User: The target is a DUF5678 domain-containing protein from a Chloroflexota bacterium, possibly just one domain of it: MAPIISKEEAEELLAPFGGLEAALEGLRAVEANRQYLEAHREELEQQYADEWIGMLNQRVVAHGTDPEQVRQAVVDAGGDPHSVFLEHLTTDEQVWLL

The starting binder is this nanobody: QVQLQESGGGLVQAGGSLRLSCAASGSIFSINLMGWYRQAPGKEREFVAGIRSRRNIYYADSVKGRFTISRDNAKNTVYLQMNSLKPEDTAVYYCAVSYFTVVGEEPYDEGAYSYWGQGTQVTVSS

Modelled complex:
Amino acid sequence: MAPIISKEEAEELLAPFGGLEAALEGLRAVEANRQYLEAHREELEQQYADEWIGMLNQRVVAHGTDPEQVRQAVVDAGGDPHSVFLEHLTTDEQVWLL
Amino acid sequence: QVQLQESGGGLVQAGGSLRLSCAASGSIFSINLMGWYRQAPGKEREFVAGIRSRRNIYYADSVKGRFTISRDNAKNTVYLQMNSLKPEDTAVYYCAVSYFTVVGEEPYDEGAYSYWGQGTQVTVSS
Repeated sequence: MAPIISKEEAEELLAPFGGLEAALEGLRAVEANRQYLEAHREELEQQYADEWIGMLNQRVVAHGTDPEQVRQAVVDAGGDPHSVFLEHLTTDEQVWLL
Repeated sequence: QVQLQESGGGLVQAGGSLRLSCAASGSIFSINLMGWYRQAPGKEREFVAGIRSRRNIYYADSVKGRFTISRDNAKNTVYLQMNSLKPEDTAVYYCAVSYFTVVGEEPYDEGAYSYWGQGTQVTVSS
């Protein structure tokens, strides 16, 4: 059973994210990017094989080999520094070995 | 810090050839975008060629068919083979690299490149 916190405690916990509504909006943005990625995964893997992609508003806005530079490019494009969407894409030829 | 070292410049007669090299050091990551620019005395620096992979190669119109860009990923090195050189090719040639691409930026946009070499002089005499 999770404890209930006060409104003031919740606001302090969420202040770095801009409050509860901003935090929820960030979570929705992450989920929208994830759903777009999964719907287009094969195409994106062919286009950006073996690279990191950074997404904003259901679009790839940056890609490259250095994930920190890709992350920063998303922030520079207007992304929220607290919830940057990054994904490393691989080719089908890099099948996981057990 | 990433460091770029150009080599291969020099003096050559018109119609001759040179091969420029640029080696990058200081990062464990593969270079995403590599390019060559040049600047003649009293002129603005201009794009010459850029490469992301063997299929993503870009040339300025003034060098198409005469220059060939290539890369060796194992050595983090970009090359510019310059054939049929003309006096108007005389310039300081700079290599440039980036470890990422902003979607919508083109290889002929200087802002696409994060690191620049010191330059190597190419002089083509008539």

Where does it sit?

Reply: The site centres on the target's V60 to G64 strand, the T65 and D66 loop, and the helix carrying P67, Q69, V70 and A73. Q47, Y48, A49 and E51 lie alongside. The nanobody's CDR3 pairs backbone to backbone with V61, H63 and T65, while CDR1 reaches E51 and T65 to P67. Numbering runs sequentially along each chain, without an antibody scheme. All structures and outcomes here are computed predictions, untested by experiment.

User: Take each step against the running best, for now the starting binder. So if I introduce S114L, does binding go down?

Reply: Yes, it is predicted to drop. The binder's S114, in CDR3, only grazes the target's Q69, and with leucine there is no reliable docked arrangement. A larger, greasy side chain may be a poor neighbour for that polar amide.

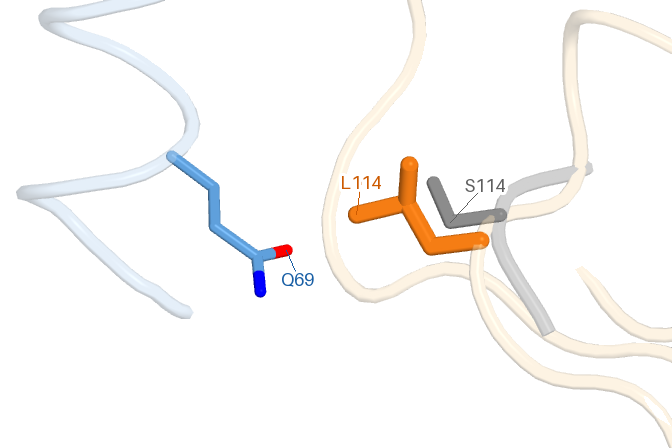
S114L beside the target's Q69, with the old side chain gray, the new one orange and target residues blue. These views use one predicted model apiece and draw its polar contacts as dashes; some don't hold up in repeat predictions, and the text doesn't count them.

User: Characterise the effect of F29S/Y99F on binding.

Reply: Unfavourable: predicted binding suffers. The binder's F29, in CDR1, rests against the target's T65, D66 and P67, and its Y99, in CDR3, shares a backbone hydrogen bond with T65. The variant's placement is uncertain. Losing the F29 ring seems a bigger disturbance than losing the Y99 hydroxyl, but this step cannot separate them.

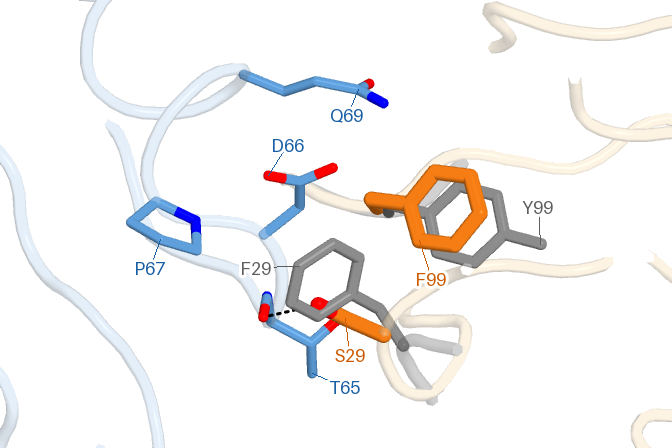
F29S/Y99F with the target's T65, D66, P67 and Q69.

User: Consider F29S/F100G. Does it raise, lower or preserve binding?

Reply: It lowers predicted binding sharply. Besides F29, this removes the CDR3 ring that lies against Q69 and A73 on the target's helix, and no convincing complex emerges. Serine and glycine offer little surface to replace those rings, and glycine may also loosen the loop.

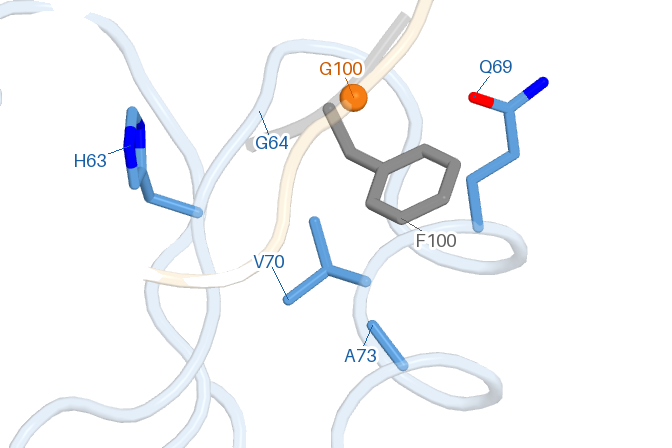
F100G with the target's H63, G64, Q69, V70 and A73.

User: If Y99G/T101V were made, would you call the result a stronger or weaker binder?

Reply: Much weaker, by prediction. The binder's Y99 and T101 pair their backbones with the target's T65 and H63 respectively, and T101 also leans on H63. The variant has no dependable placement. Glycine and valine could still make backbone bonds, so the original side chains may help hold CDR3 in shape, though either change could be responsible.

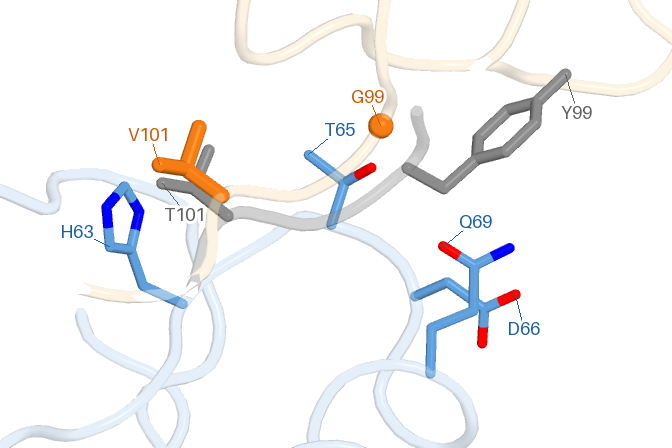
Y99G/T101V with the target's H63, T65, D66 and Q69.

User: Does F100S favour binding or disfavour it?

Reply: It strongly disfavours it in the prediction. With this change alone, the binder no longer settles clearly on the target. The likely reason is that a small, polar serine cannot cover Q69 and A73 as phenylalanine does.

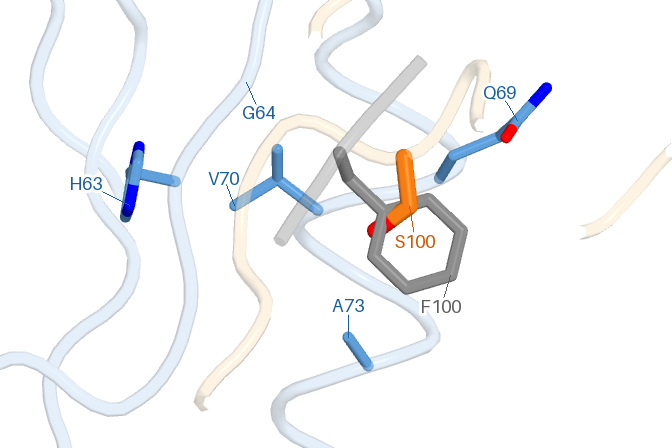
F100S, laid onto the earlier design's pose, with the target's H63, G64, Q69, V70 and A73.

User: Gain, loss or no change from L33N?

Reply: A predicted gain, so L33N enters the running best. Neither leucine nor asparagine at this CDR1 position touches the target consistently, so contacts do not explain the result. An indirect effect on loop shape is possible.

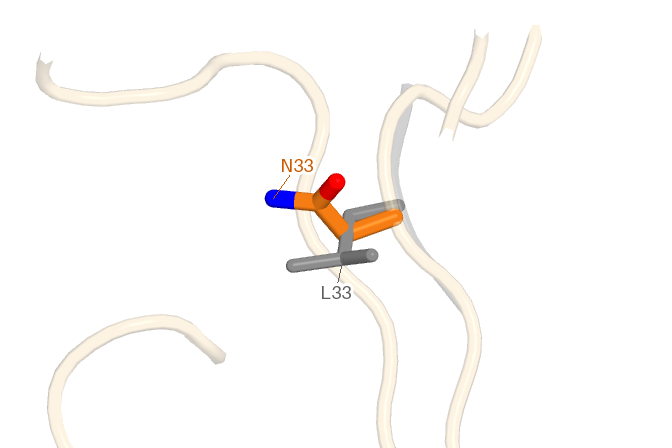
L33N, with no target residue close enough to be drawn.

User: So if I introduce R54H/F100Y, does binding go down?

Reply: No, it is predicted to go up, and both changes are carried forward. In CDR2, R54 hydrogen bonds to the backbone of the target's Q46 and Q47 and lies against Q47. H54 keeps the bond to Q47 and rests on Y48. The binder's Y100 covers Q69 and A73 as F100 does, and its S53 gains a hydrogen bond to the target's E51. Keeping a ring at 100 while shortening the side chain at 54 appears to suit the site, but neither change can take the credit alone.

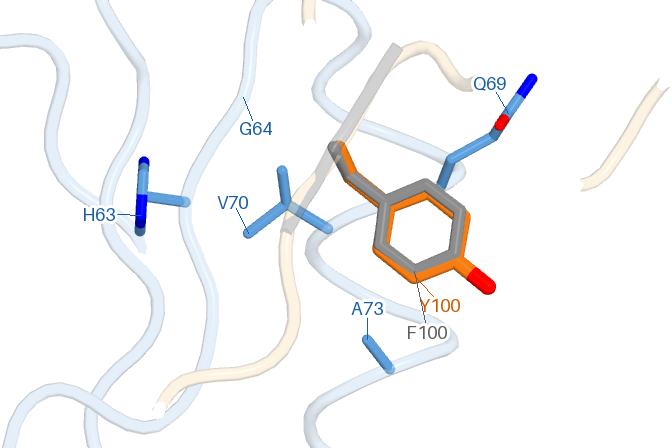
F100Y with the target's H63, G64, Q69, V70 and A73.

User: Characterise the effect of S114D on binding.

Reply: Very unfavourable: predicted binding suffers badly. Aspartate, like serine, merely brushes the target's Q69, so the contacts leave this unexplained. Its negative charge may be unwelcome on a target that is already rich in acidic residues.

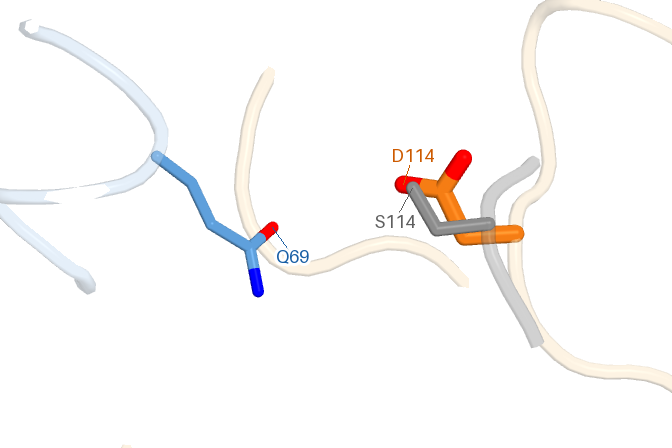
S114D beside the target's Q69.

User: Consider F29D/S30E. Does it raise, lower or preserve binding?

Reply: It lowers predicted binding steeply. In the running best, F29 covers the target's T65 to P67, and the backbone of S30 hydrogen bonds to T65. The variant cannot be placed with confidence. It gives up the ring and would bring negative charges near the target's D66, either of which could hurt.

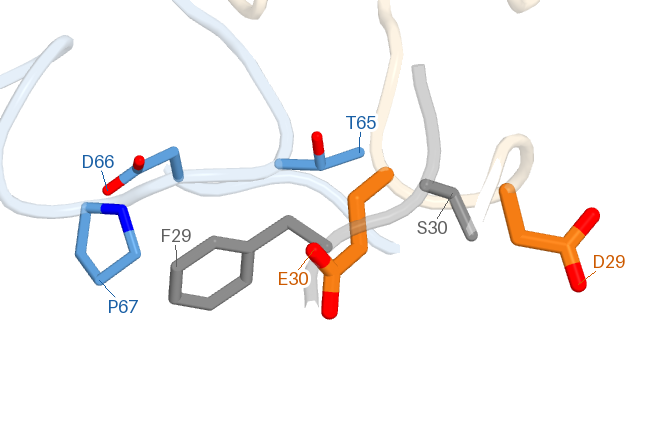
F29D/S30E, laid onto the earlier design's pose, with the target's T65, D66 and P67.

User: If Y115N were made, would you call the result a stronger or weaker binder?

Reply: Far weaker, as modelled. In the running best, Y115 of CDR3 hydrogen bonds to the target's Q69, whereas N115 makes no lasting contact. Asparagine can form hydrogen bonds too, but is probably too short to span the gap.

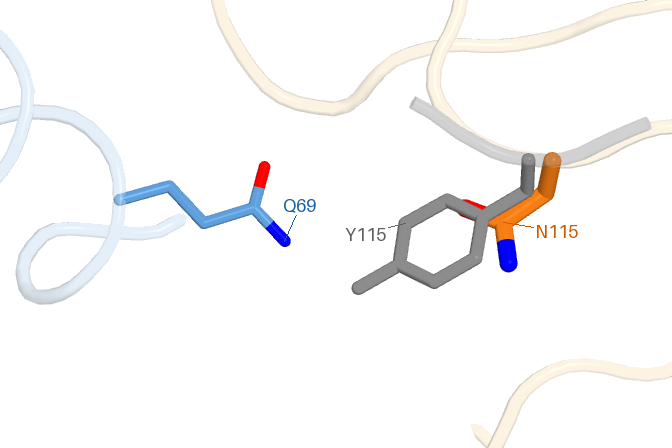
Y115N beside the target's Q69.

User: Does N32H/S53H favour binding or disfavour it?

Reply: The prediction favours it, and both changes join the running best. The binder's N32 and S53 each hydrogen bond to the target's E51. H32 keeps that bond and adds packing against H63 and G64, while H53 trades its bond for packing against H63. Histidine combines a hydrogen bond donor with a flat ring, which plausibly suits an acid lying beside a strand surface. Each change's share is unknown.

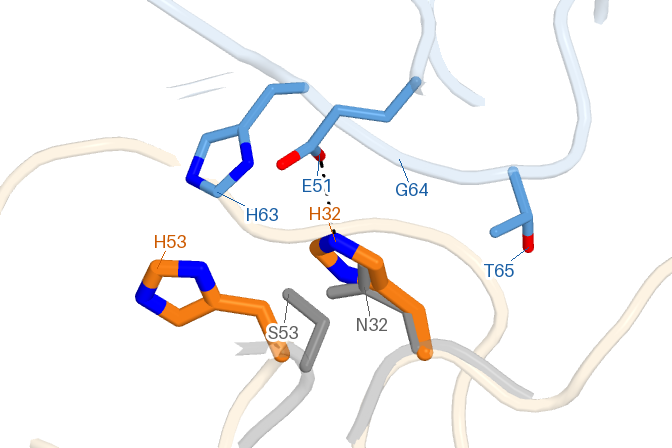
N32H/S53H with the target's E51, H63, G64 and T65.

User: Gain, loss or no change from Y99N?

Reply: A large predicted loss. In the running best, the backbone of Y99 bonds to both T65 and D66 of the target. N99 keeps the bonding to T65 but only rests against D66. Tyrosine may therefore matter by positioning the backbone, even though its side chain makes none of those bonds.

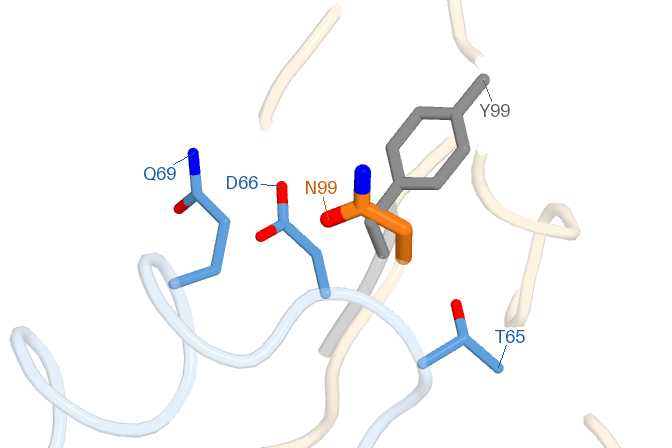
Y99N with the target's T65, D66 and Q69.

User: So if I introduce H53R, does binding go down?

Reply: Yes, the prediction is a drop. Arginine leaves the target's H63, hydrogen bonds to the backbone of A49 and D50, and lies against T65. The binder's H32 switches from packing against H63 to hydrogen bonding with it. Its Y99 now leans on D66 and Q69 but loses the backbone bond to D66. The new contacts apparently do not make up for the disturbed ones.

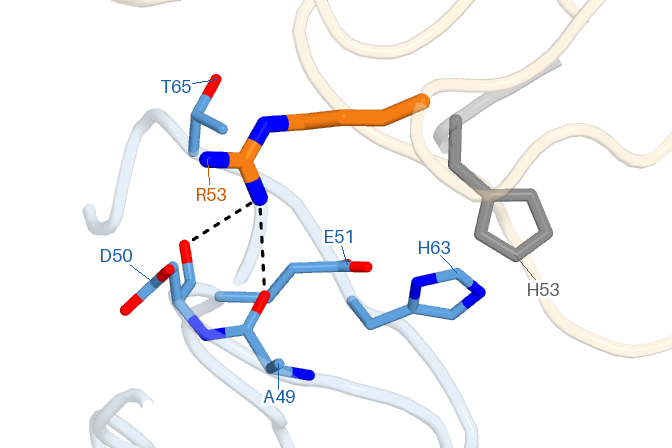
H53R with the target's A49, D50, E51, H63 and T65.

User: Characterise the effect of H54V/Y99Q on binding.

Reply: Strongly unfavourable in the prediction. In the running best, H54 now hydrogen bonds to the target's E51; valine cannot, and loses regular contact. Q99 keeps backbone pairing with T65 but not D66, and bonds to Q69, while the binder's Y115 loses its own bond to Q69. There is new packing of S30 on T65 and H32 on E51, and a bond from H32 to H63, but these seem insufficient. Either change could drive the loss.

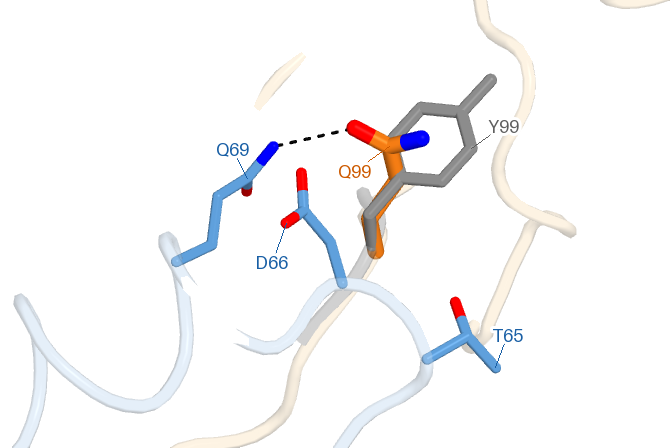
Y99Q with the target's T65, D66 and Q69.

User: Consider T101G/Y115R. Does it raise, lower or preserve binding?

Reply: It lowers predicted binding greatly. The binder's T101 pairs with and leans on the target's H63, and Y115 bonds to Q69; with both replaced, no trustworthy arrangement appears. Glycine may slacken the paired backbone, and flexible arginine may be a poor substitute for a rigid ring, but their effects are not separated.

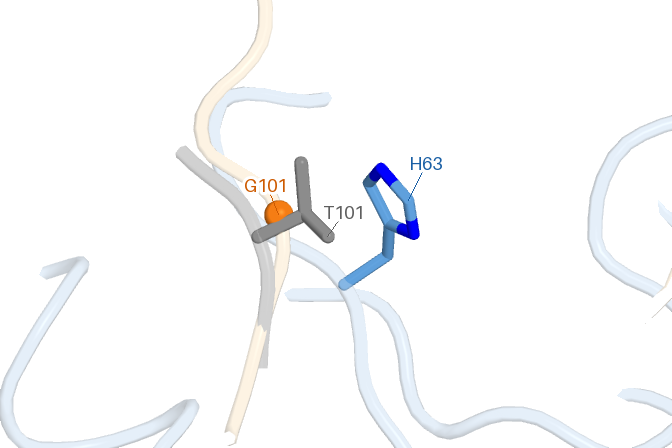
T101G beside the target's H63.

User: If F29Y/S114N were made, would you call the result a stronger or weaker binder?

Reply: Neither; predicted binding is comparable, and the running best stays as it is. Y29 covers the target's T65, D66 and P67 just as F29 does. N114 turns a glancing contact with Q69 into a hydrogen bond, without a net benefit. A ring at 29 and a neutral polar group at 114 look tolerable, although opposing effects could cancel.

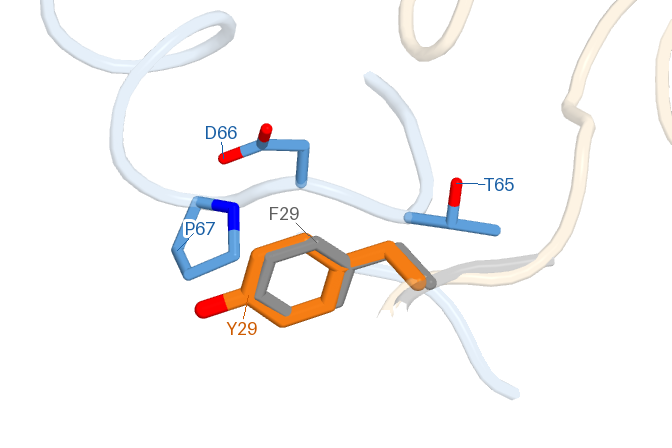
F29Y with the target's T65, D66 and P67.

User: Does H54R/Y99D favour binding or disfavour it?

Reply: It heavily disfavours predicted binding. R54 exchanges histidine's bond to the target's E51 for a bond to the A49 backbone and a salt bridge with D50. D99 still pairs with T65, but loses the backbone bond to D66 and presses a like charge against it. The binder's Y115 also lets go of Q69. Repulsion may contribute, though neutral replacements at 99 fare badly too, and the part played by R54 is unresolved.

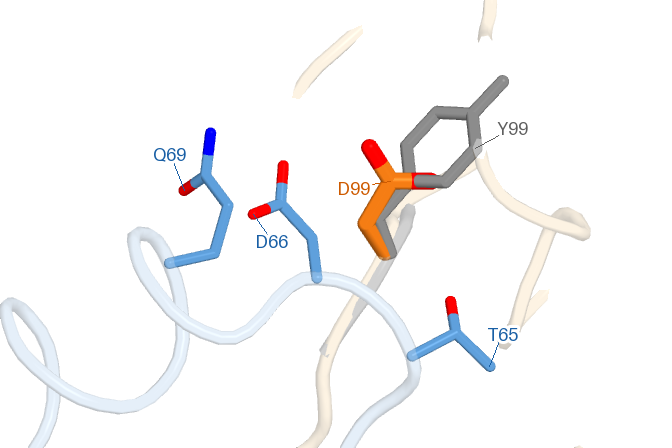
Y99D with the target's T65, D66 and Q69.

User: Which design is best overall?

Reply: The one carrying N32H/L33N/S53H/R54H/F100Y. It is predicted to bind far better than the start, with a confidently modelled interface: QVQLQESGGGLVQAGGSLRLSCAASGSIFSIHNMGWYRQAPGKEREFVAGIRHHRNIYYADSVKGRFTISRDNAKNTVYLQMNSLKPEDTAVYYCAVSYYTVVGEEPYDEGAYSYWGQGTQVTVSS

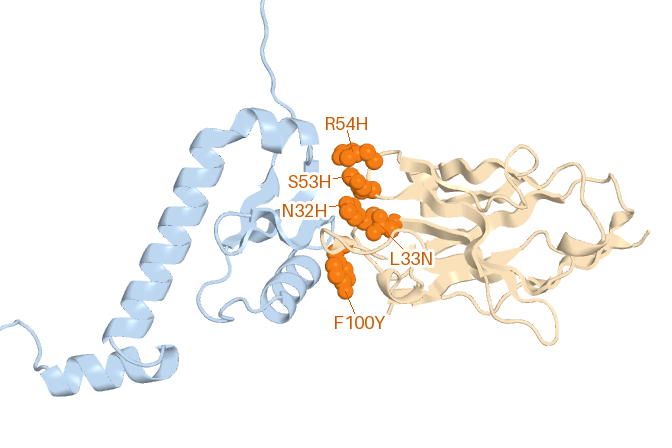
The whole final complex, with the target pale blue, the binder pale orange and side chains that differ from the start as orange spheres.

User: What does this target want from a binder?

Reply: The predictions favour a CDR3 whose backbone pairs along the target: Y99 with T65 and D66, T101 with H63, and V103 with V61, with V103 also packing against V60 and V61. They favour keeping tyrosine at 99 and threonine at 101, though 101 is never changed alone and 103 is never varied.

Around that core, they favour an aromatic ring at binder position 100 over Q69 and A73, another at 29 over T65 to P67, and tyrosine at 115 to reach Q69. S30 adds a backbone bond to T65. Histidines at 32, 53 and 54 suit the patch around the target's E51 and H63, and asparagine is preferred to leucine at 33 for no evident reason in the contacts.

They disfavour shrinking the aromatic residues, placing acids near the target's D66, arginine at 53, and leucine or aspartate at 114. An added hydrogen bond or salt bridge does not ensure better predicted binding, especially when existing packing or backbone pairing is lost with it.